Substitutions in a nanobody designed against an Actinoplanes lectin protein

The target is a ricin-type beta-trefoil lectin protein from Actinoplanes, possibly a single domain of it. Both chains are numbered sequentially, with no antibody numbering scheme.

Target: MIVQRHWWNGSSTARFRRDVYIRSDGFQWDVLVQIGGTAGRYRVQECPGRGSALIVADAWRGSNEDWQELEPQAAAG

Starting nanobody: EVQLVESGGGVVQPGGSLRLSCAASGSTFSRGAMAWYRQAPGKQRELVALIDYKGISDSADSVKGRFTISRVNAKDTVYLQMNSLRPEDTALYYCYMITNVNNDFLAYWGQGTLVTVSS

In silico complex, binder last:
């Protein structure tokens, strides 16, 4: 899976950092959300396509944060 | 705590129609995305359709043109209109919600409602 889109909440403090990723290999899509950066906890939602992944990523970002989009990077591990 | 309660399942002949409903309670519904999943006997649970709070939706290829997801935010309810039903649509249909509360990524499942398509 390759990261297609990546947002973060702008917190450099790991405890408060939140990341949302859309990932794909061209056939399968998922959304990975991360708490506490790459060493932290995560949740993954499999998606049937890009449209579903966009819906999931928007829902998990919510409306209560200033989410910033970053250039795509390797999927958070 | 959010609770999701499905209804509208039943037995229907091939080519028939059903409308499933899912009522959300406990927490705010308005910002979450809602989905329907289904699980047929011996198979993995699969996403059927998904809708965000603005009404933007997507669905699995296997049901495109036959199933329509919708939501009425004032009623905290999501619907699945199922038309042109086929025997392979027989499954337990689950309501699913994802949301963000206080920077927590949350997901909730309903108990399921059974749809049987049989002649």

Every structure and binding outcome described here is computed rather than measured.

The Leu50Lys+Tyr96Ile mutant is predicted to bind far more weakly than the starting design. Originally, Leu50 in CDR2 rests against the target's Ser52 and Ile55, and Tyr96 in CDR3 hydrogen bonds to its Gln45. The mutant has no reliable binding pose. A charge on this partly nonpolar surface may be costly, although either substitution could be responsible.

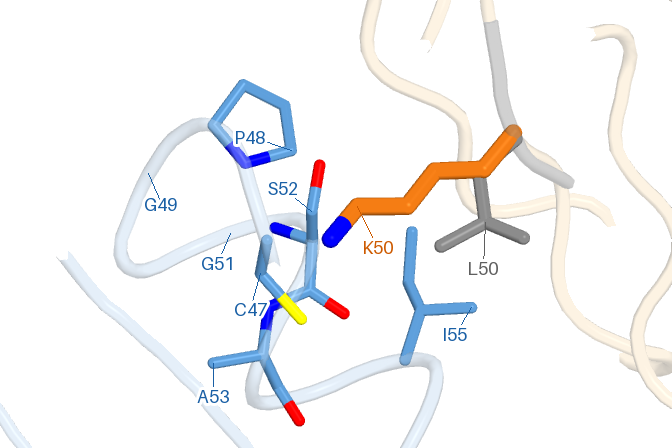
Leu50Lys overlaid on the starting pose near target Ser52 and Ile55, with the old side chain gray, the new one orange and target residues blue. Throughout, dashed lines are the polar contacts of just the one model drawn; only those that persist from model to model count as bonds in the text.

Tyr96Met alone leaves predicted affinity essentially unchanged. Methionine cannot reproduce the hydroxyl's hydrogen bond and only grazes the target's Gln45, and the binder's Asn103 loses a hydrogen bond to target Glu65. Both bonds appear dispensable, and the starting design remains the current lead.

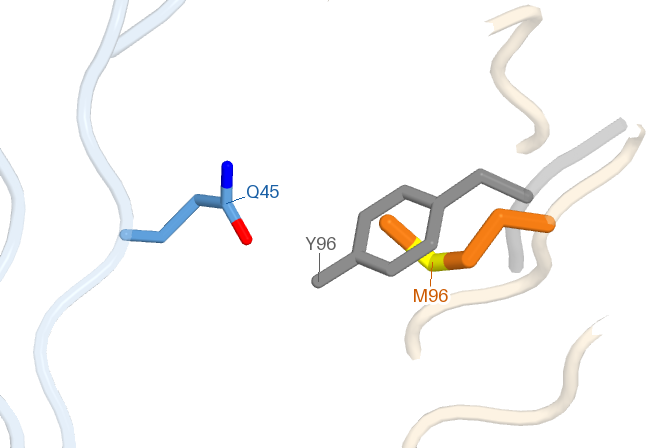
Tyr96Met beside target Gln45.

Ile51Val+Thr99Asn is also level with the current lead and is not kept. Before and after, position 51 in CDR2 lies at the fringe of target Ile55, and position 99 in CDR3 at the fringe of target Ala59 and Trp60. A new salt bridge from binder Asp104 to target Arg18 brings no evident net benefit.

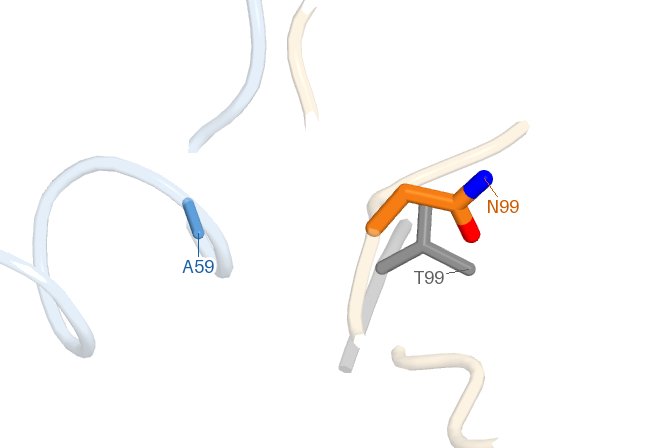
Thr99Asn beside target Ala59.

Ile98Phe, in CDR3, is predicted to bind more tightly and becomes the current lead. The ring keeps isoleucine's contacts with Val56, Ala59 and Trp60 on a target helix and also reaches target Gln45, which the binder's Tyr96 releases. Elsewhere, binder Leu50 gains contact with target Val56, and the Asp104 salt bridge forms. The larger side chain probably covers this hydrophobic patch more fully.

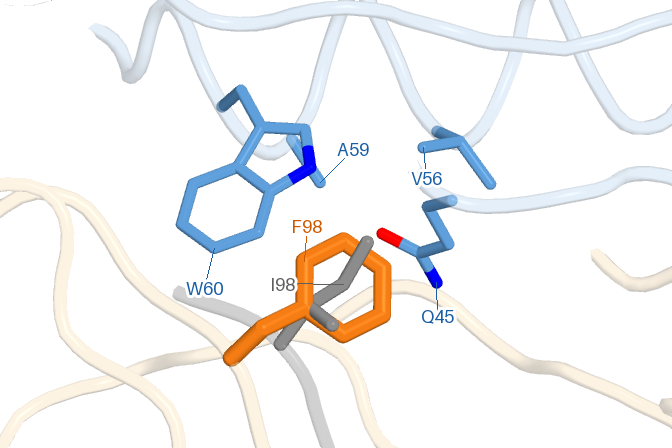
Ile98Phe with target Gln45, Val56, Ala59 and Trp60.

Predicted affinity is about the same for Ser57Thr+Ala107Glu, so Ile98Phe remains the current lead. Position 57 in CDR2 stays marginal to target Ile55. In CDR3, Glu107 forms a salt bridge with target Arg43, which alanine hardly reached. The cost of taking water from both charges may offset their attraction.

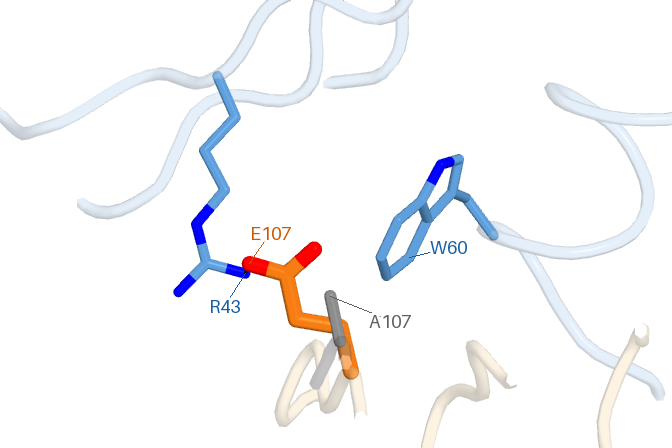
Ala107Glu near target Arg43 and Trp60.

Leu50Ile+Leu106Glu is inferior by the score and is dropped. Isoleucine, which branches nearer the backbone, keeps target Ile55 and Val56 but loses Ser52. Glu106 in CDR3 is as peripheral as the leucine was and forms no salt bridge with nearby target Arg43, while the binder's Asp104 loses its own. Poorer fit and an unpaired charge are both plausible causes.

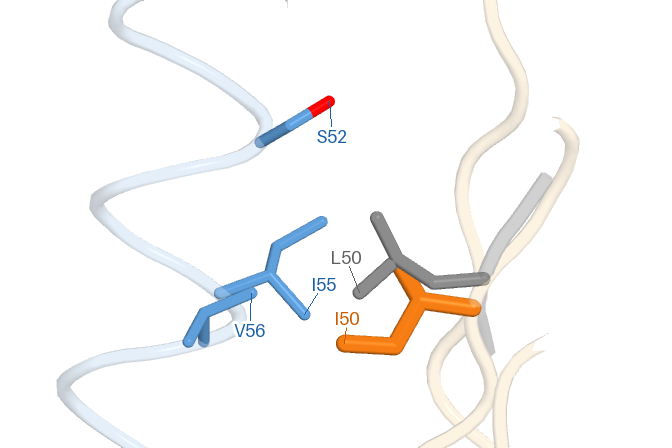
Leu50Ile with target Ser52, Ile55 and Val56.

With Asn100Lys+Phe105Gln, both in CDR3, predicted affinity is lower. Phe105 fills a largely hydrophobic target pocket formed by Arg18, Val20, Val33, Ile35, Trp60 and Trp67. Glutamine adds hydrogen bonds but gives up Val20, Ile35 and Trp67. Lys100 gains a salt bridge to target Glu65 and loses asparagine's bond to the target's Trp60 backbone. The new polar contacts apparently do not repay these losses.

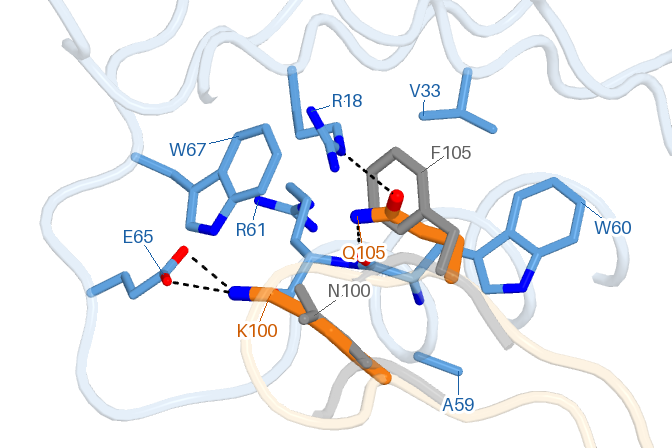
Phe105Gln+Asn100Lys with target Arg18, Val33, Trp60, Arg61, Glu65 and Trp67.

Thr99Gly+Ala107Gln is superior by the score and replaces the current lead. Both CDR3 positions stay at the edge of the interface, Gly99 near target Ala59 and Trp60 and Gln107 near target Arg43 and Trp60. The Asp104 salt bridge and the contact of Leu50 with target Val56 disappear, so contacts do not explain the gain. Glycine may ease the loop's conformation, but neither substitution is tested alone.

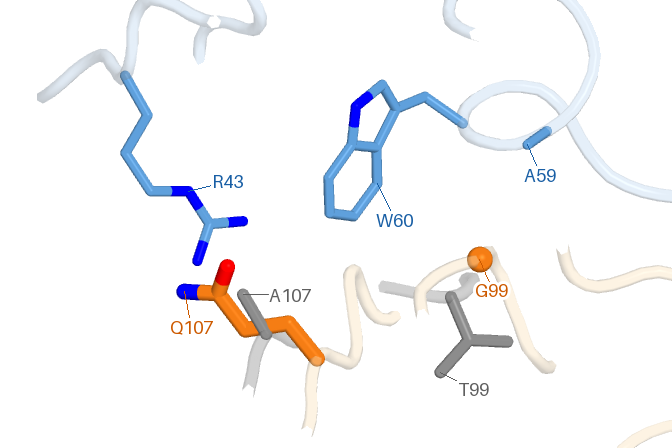
Ala107Gln+Thr99Gly near target Arg43, Ala59 and Trp60.

The CDR3 mutant Asn103Ile+Phe105Leu is predicted to bind more weakly than this new lead. Asn103 makes a backbone hydrogen bond to target Arg18, whereas isoleucine holds no stable contact and binder Val101 takes over that partner. Leu105 keeps target Val33 and Ile35 and adds Arg43, but leaves Arg18 and both tryptophans. Binder Asn100 also loses its bond to the target's Trp60 backbone, suggesting that the loop has shifted.

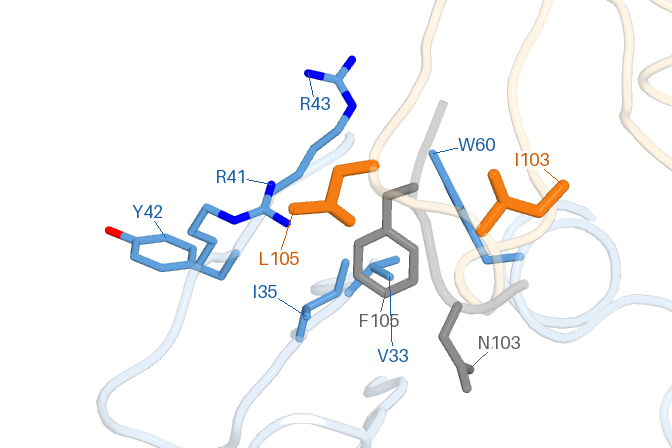
Phe105Leu+Asn103Ile, with the earlier binder overlaid on the new pose, near target Val33, Ile35, Arg43 and Trp60.

Predicted affinity also falls with Asn100Ser+Asn103Asp. Asn100 hydrogen bonds to the target backbone at Ala59 and Trp60 and leans on Arg61, but the shorter serine only skims these residues. Asp103 loses the bond to target Arg18 despite its complementary charge, and binder Val101 again moves in. The two asparagines may together hold CDR3 in place.

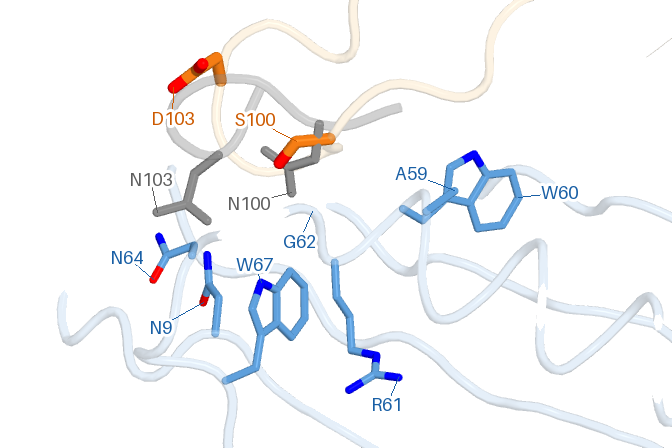
Asn100Ser+Asn103Asp near target Asn9, Ala59, Trp60 and Arg61.

Leu50Gln is inferior to the current lead by the score. Glutamine still touches target Ile55 and replaces leucine's packing on target Ser52 with a hydrogen bond to that residue's backbone. Framework Tyr37 meanwhile loses its bond to target Gln45. This single substitution suggests that the helix face suits leucine better than a polar group of similar size.

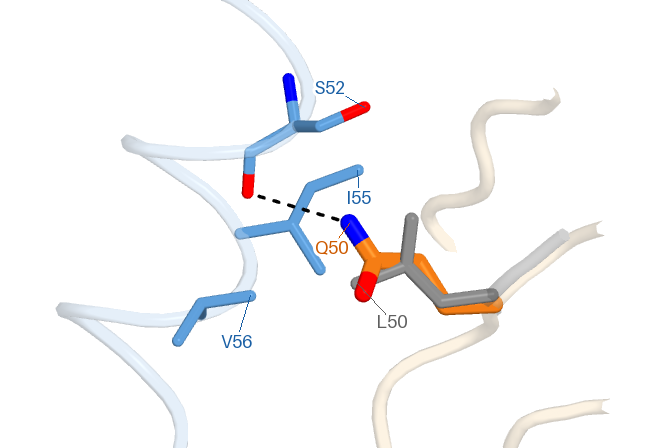
Leu50Gln with target Ser52, Ile55 and Val56.

Tyr96Phe+Phe105Trp makes no appreciable difference to predicted affinity and is not adopted. Position 96 remains marginal to target Gln45. Trp105 retains phenylalanine's partners, adds target Val20 and Gln34, and hydrogen bonds to the target's Trp60 backbone. The pocket seems to accept a larger ring without rewarding it.

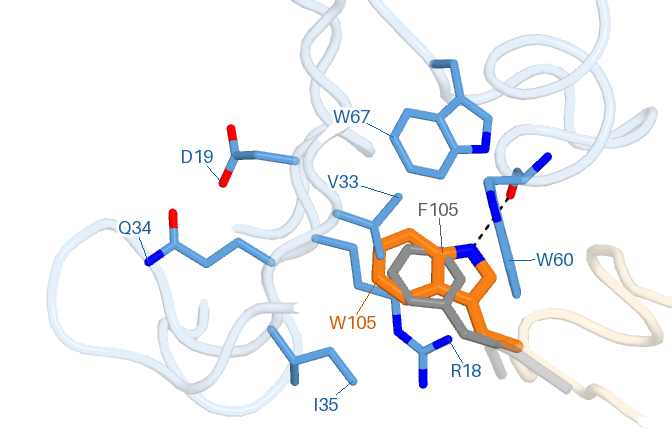
Phe105Trp with target Arg18, Val33, Gln34, Ile35, Trp60 and Trp67.

Gly99Asn+Leu106Val is predicted to bind more weakly. Both CDR3 positions only brush target Trp60, before and after, and binder Gln107 actually gains contact with target Arg43. The contacts do not account for the decline. Loop conformation may matter, although asparagine was tolerated in place of threonine at 99 in an earlier mutant.

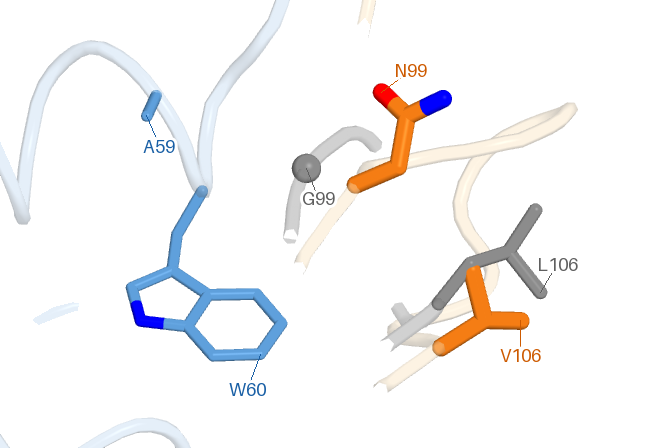
Gly99Asn+Leu106Val near target Ala59 and Trp60.

For Phe105Ile+Leu106Met, predicted affinity is much lower. Of the target residues surrounding phenylalanine, Ile105 keeps only Ile35, and Met106 loses even leucine's slight contact with target Trp60. A poorly filled pocket is the likely cause, though the methionine may contribute.

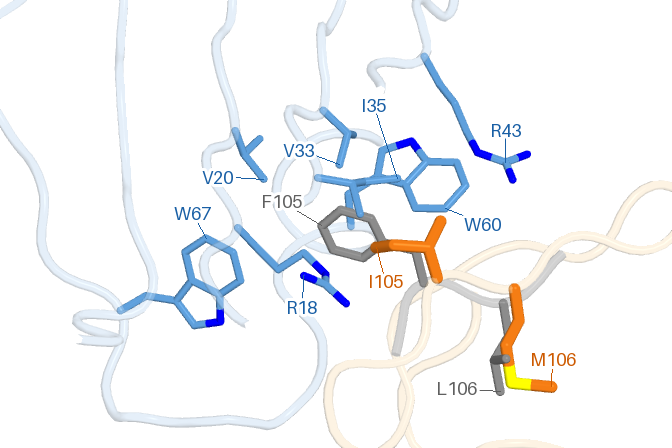
Phe105Ile+Leu106Met with target Arg18, Val20, Val33, Ile35, Trp60 and Trp67.

Ser57Arg+Phe105Leu is predicted to bind more tightly and becomes the current lead. Arg57, like serine, scarcely meets target Ile55. Leu105 gives up target Arg18 and Trp67 but holds Val33, Ile35 and, unlike in its pairing with Asn103Ile, Trp60. Binder Asn103 now lies against target Arg18. Leucine thus seems sufficient when the rest of the loop stays seated, but the gain cannot be assigned to either substitution.

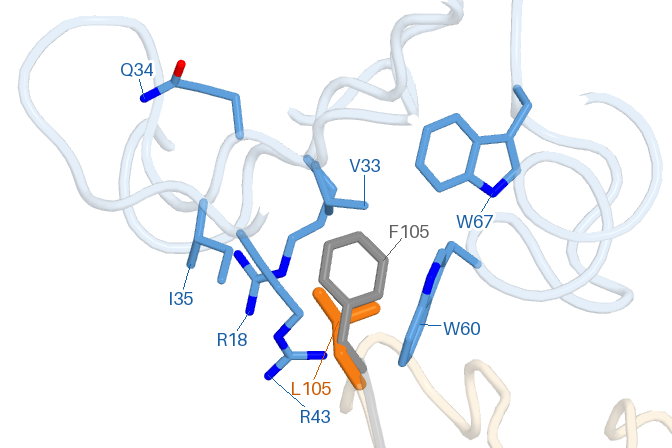
Phe105Leu with target Arg18, Val33, Ile35, Trp60 and Trp67.

Asn103Glu alone is far inferior by the score. In the current lead, Asn103 hydrogen bonds to the target's Asn9, Phe16 backbone and Arg18. Glutamate is longer, has no side-chain donor and makes no lasting contact. Binder Val101 moves onto target Arg18 and Trp67, while binder Phe98 and Asn100 lose contacts with target Trp60. The asparagine appears to anchor the whole loop.

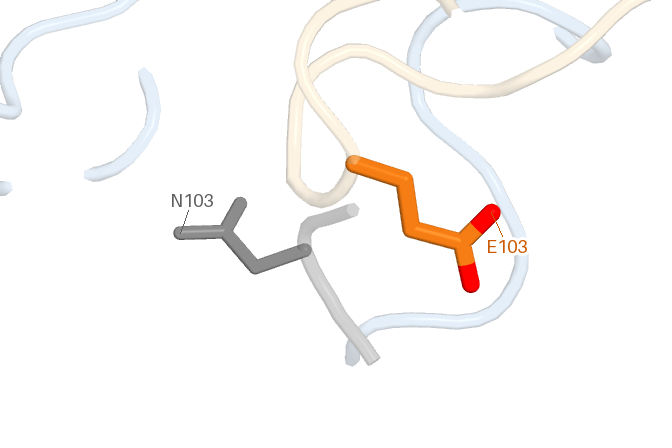
Asn103Glu, with the earlier binder overlaid on the new pose and no target residue close enough to show.

Arg57Thr+Asn103Glu has lower predicted affinity than the current lead and is not kept. Thr57 is as peripheral as arginine, and Glu103 again forfeits the asparagine's hydrogen bonds. Binder Phe98 leaves target Trp60 and binder Ile56 leaves target Ile55, while binder Tyr96 gains a bond to target Arg43. These contacts do not clearly explain why the decline is smaller than with Asn103Glu alone.

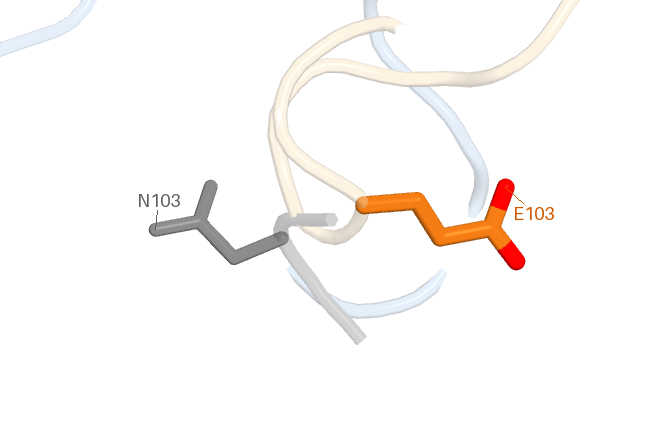
Asn103Glu, with the earlier binder overlaid on the new pose and no target residue within drawing range.

The best design overall carries Ser57Arg+Ile98Phe+Thr99Gly+Phe105Leu+Ala107Gln. It has a confidently modelled interface and is predicted to bind far more tightly than the starting nanobody.

Final nanobody: EVQLVESGGGVVQPGGSLRLSCAASGSTFSRGAMAWYRQAPGKQRELVALIDYKGIRDSADSVKGRFTISRVNAKDTVYLQMNSLRPEDTALYYCYMFGNVNNDLLQYWGQGTLVTVSS

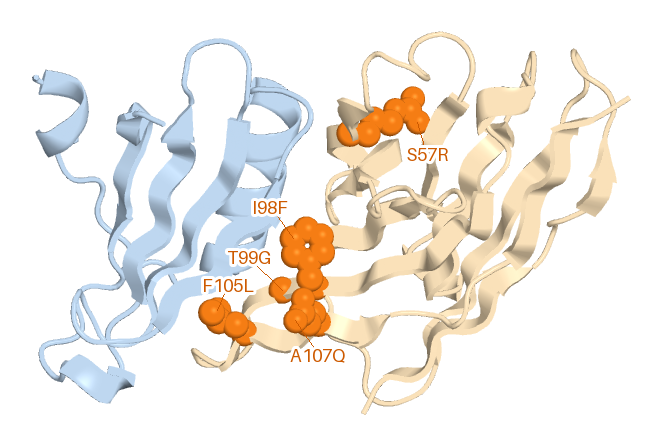
The final complex, with the target pale blue, the binder pale orange and the side chains that differ from the start as orange spheres.

The predictions favor a binder that covers the target's helix with nonpolar side chains: leucine at 50 against Ser52 and Ile55, and phenylalanine at 98 against Val56, Ala59 and Trp60. Position 105 needs a hydrophobic residue that spans target Val33, Ile35 and Trp60, which phenylalanine, tryptophan and, in a suitable loop, leucine all do. Asparagine is favored at 100, where it bonds to the helix backbone, and especially at 103, where it links target Asn9, Phe16 and Arg18. Binder Tyr37, Leu47, Ile56 and Asp58 also contact the target but are never varied. Arg57, Gly99 and Gln107 accompany predicted gains, although their individual roles are unresolved.

The predictions argue against polar or charged residues at 50, glutamine or isoleucine at 105, and replacing either asparagine, with Leu50Gln and Asn103Glu the only such substitutions tested alone. Extra salt bridges to target Arg18, Arg43 or Glu65 bring no consistent predicted benefit, and should not be bought at the expense of hydrophobic packing or the hydrogen bonds that seat CDR3.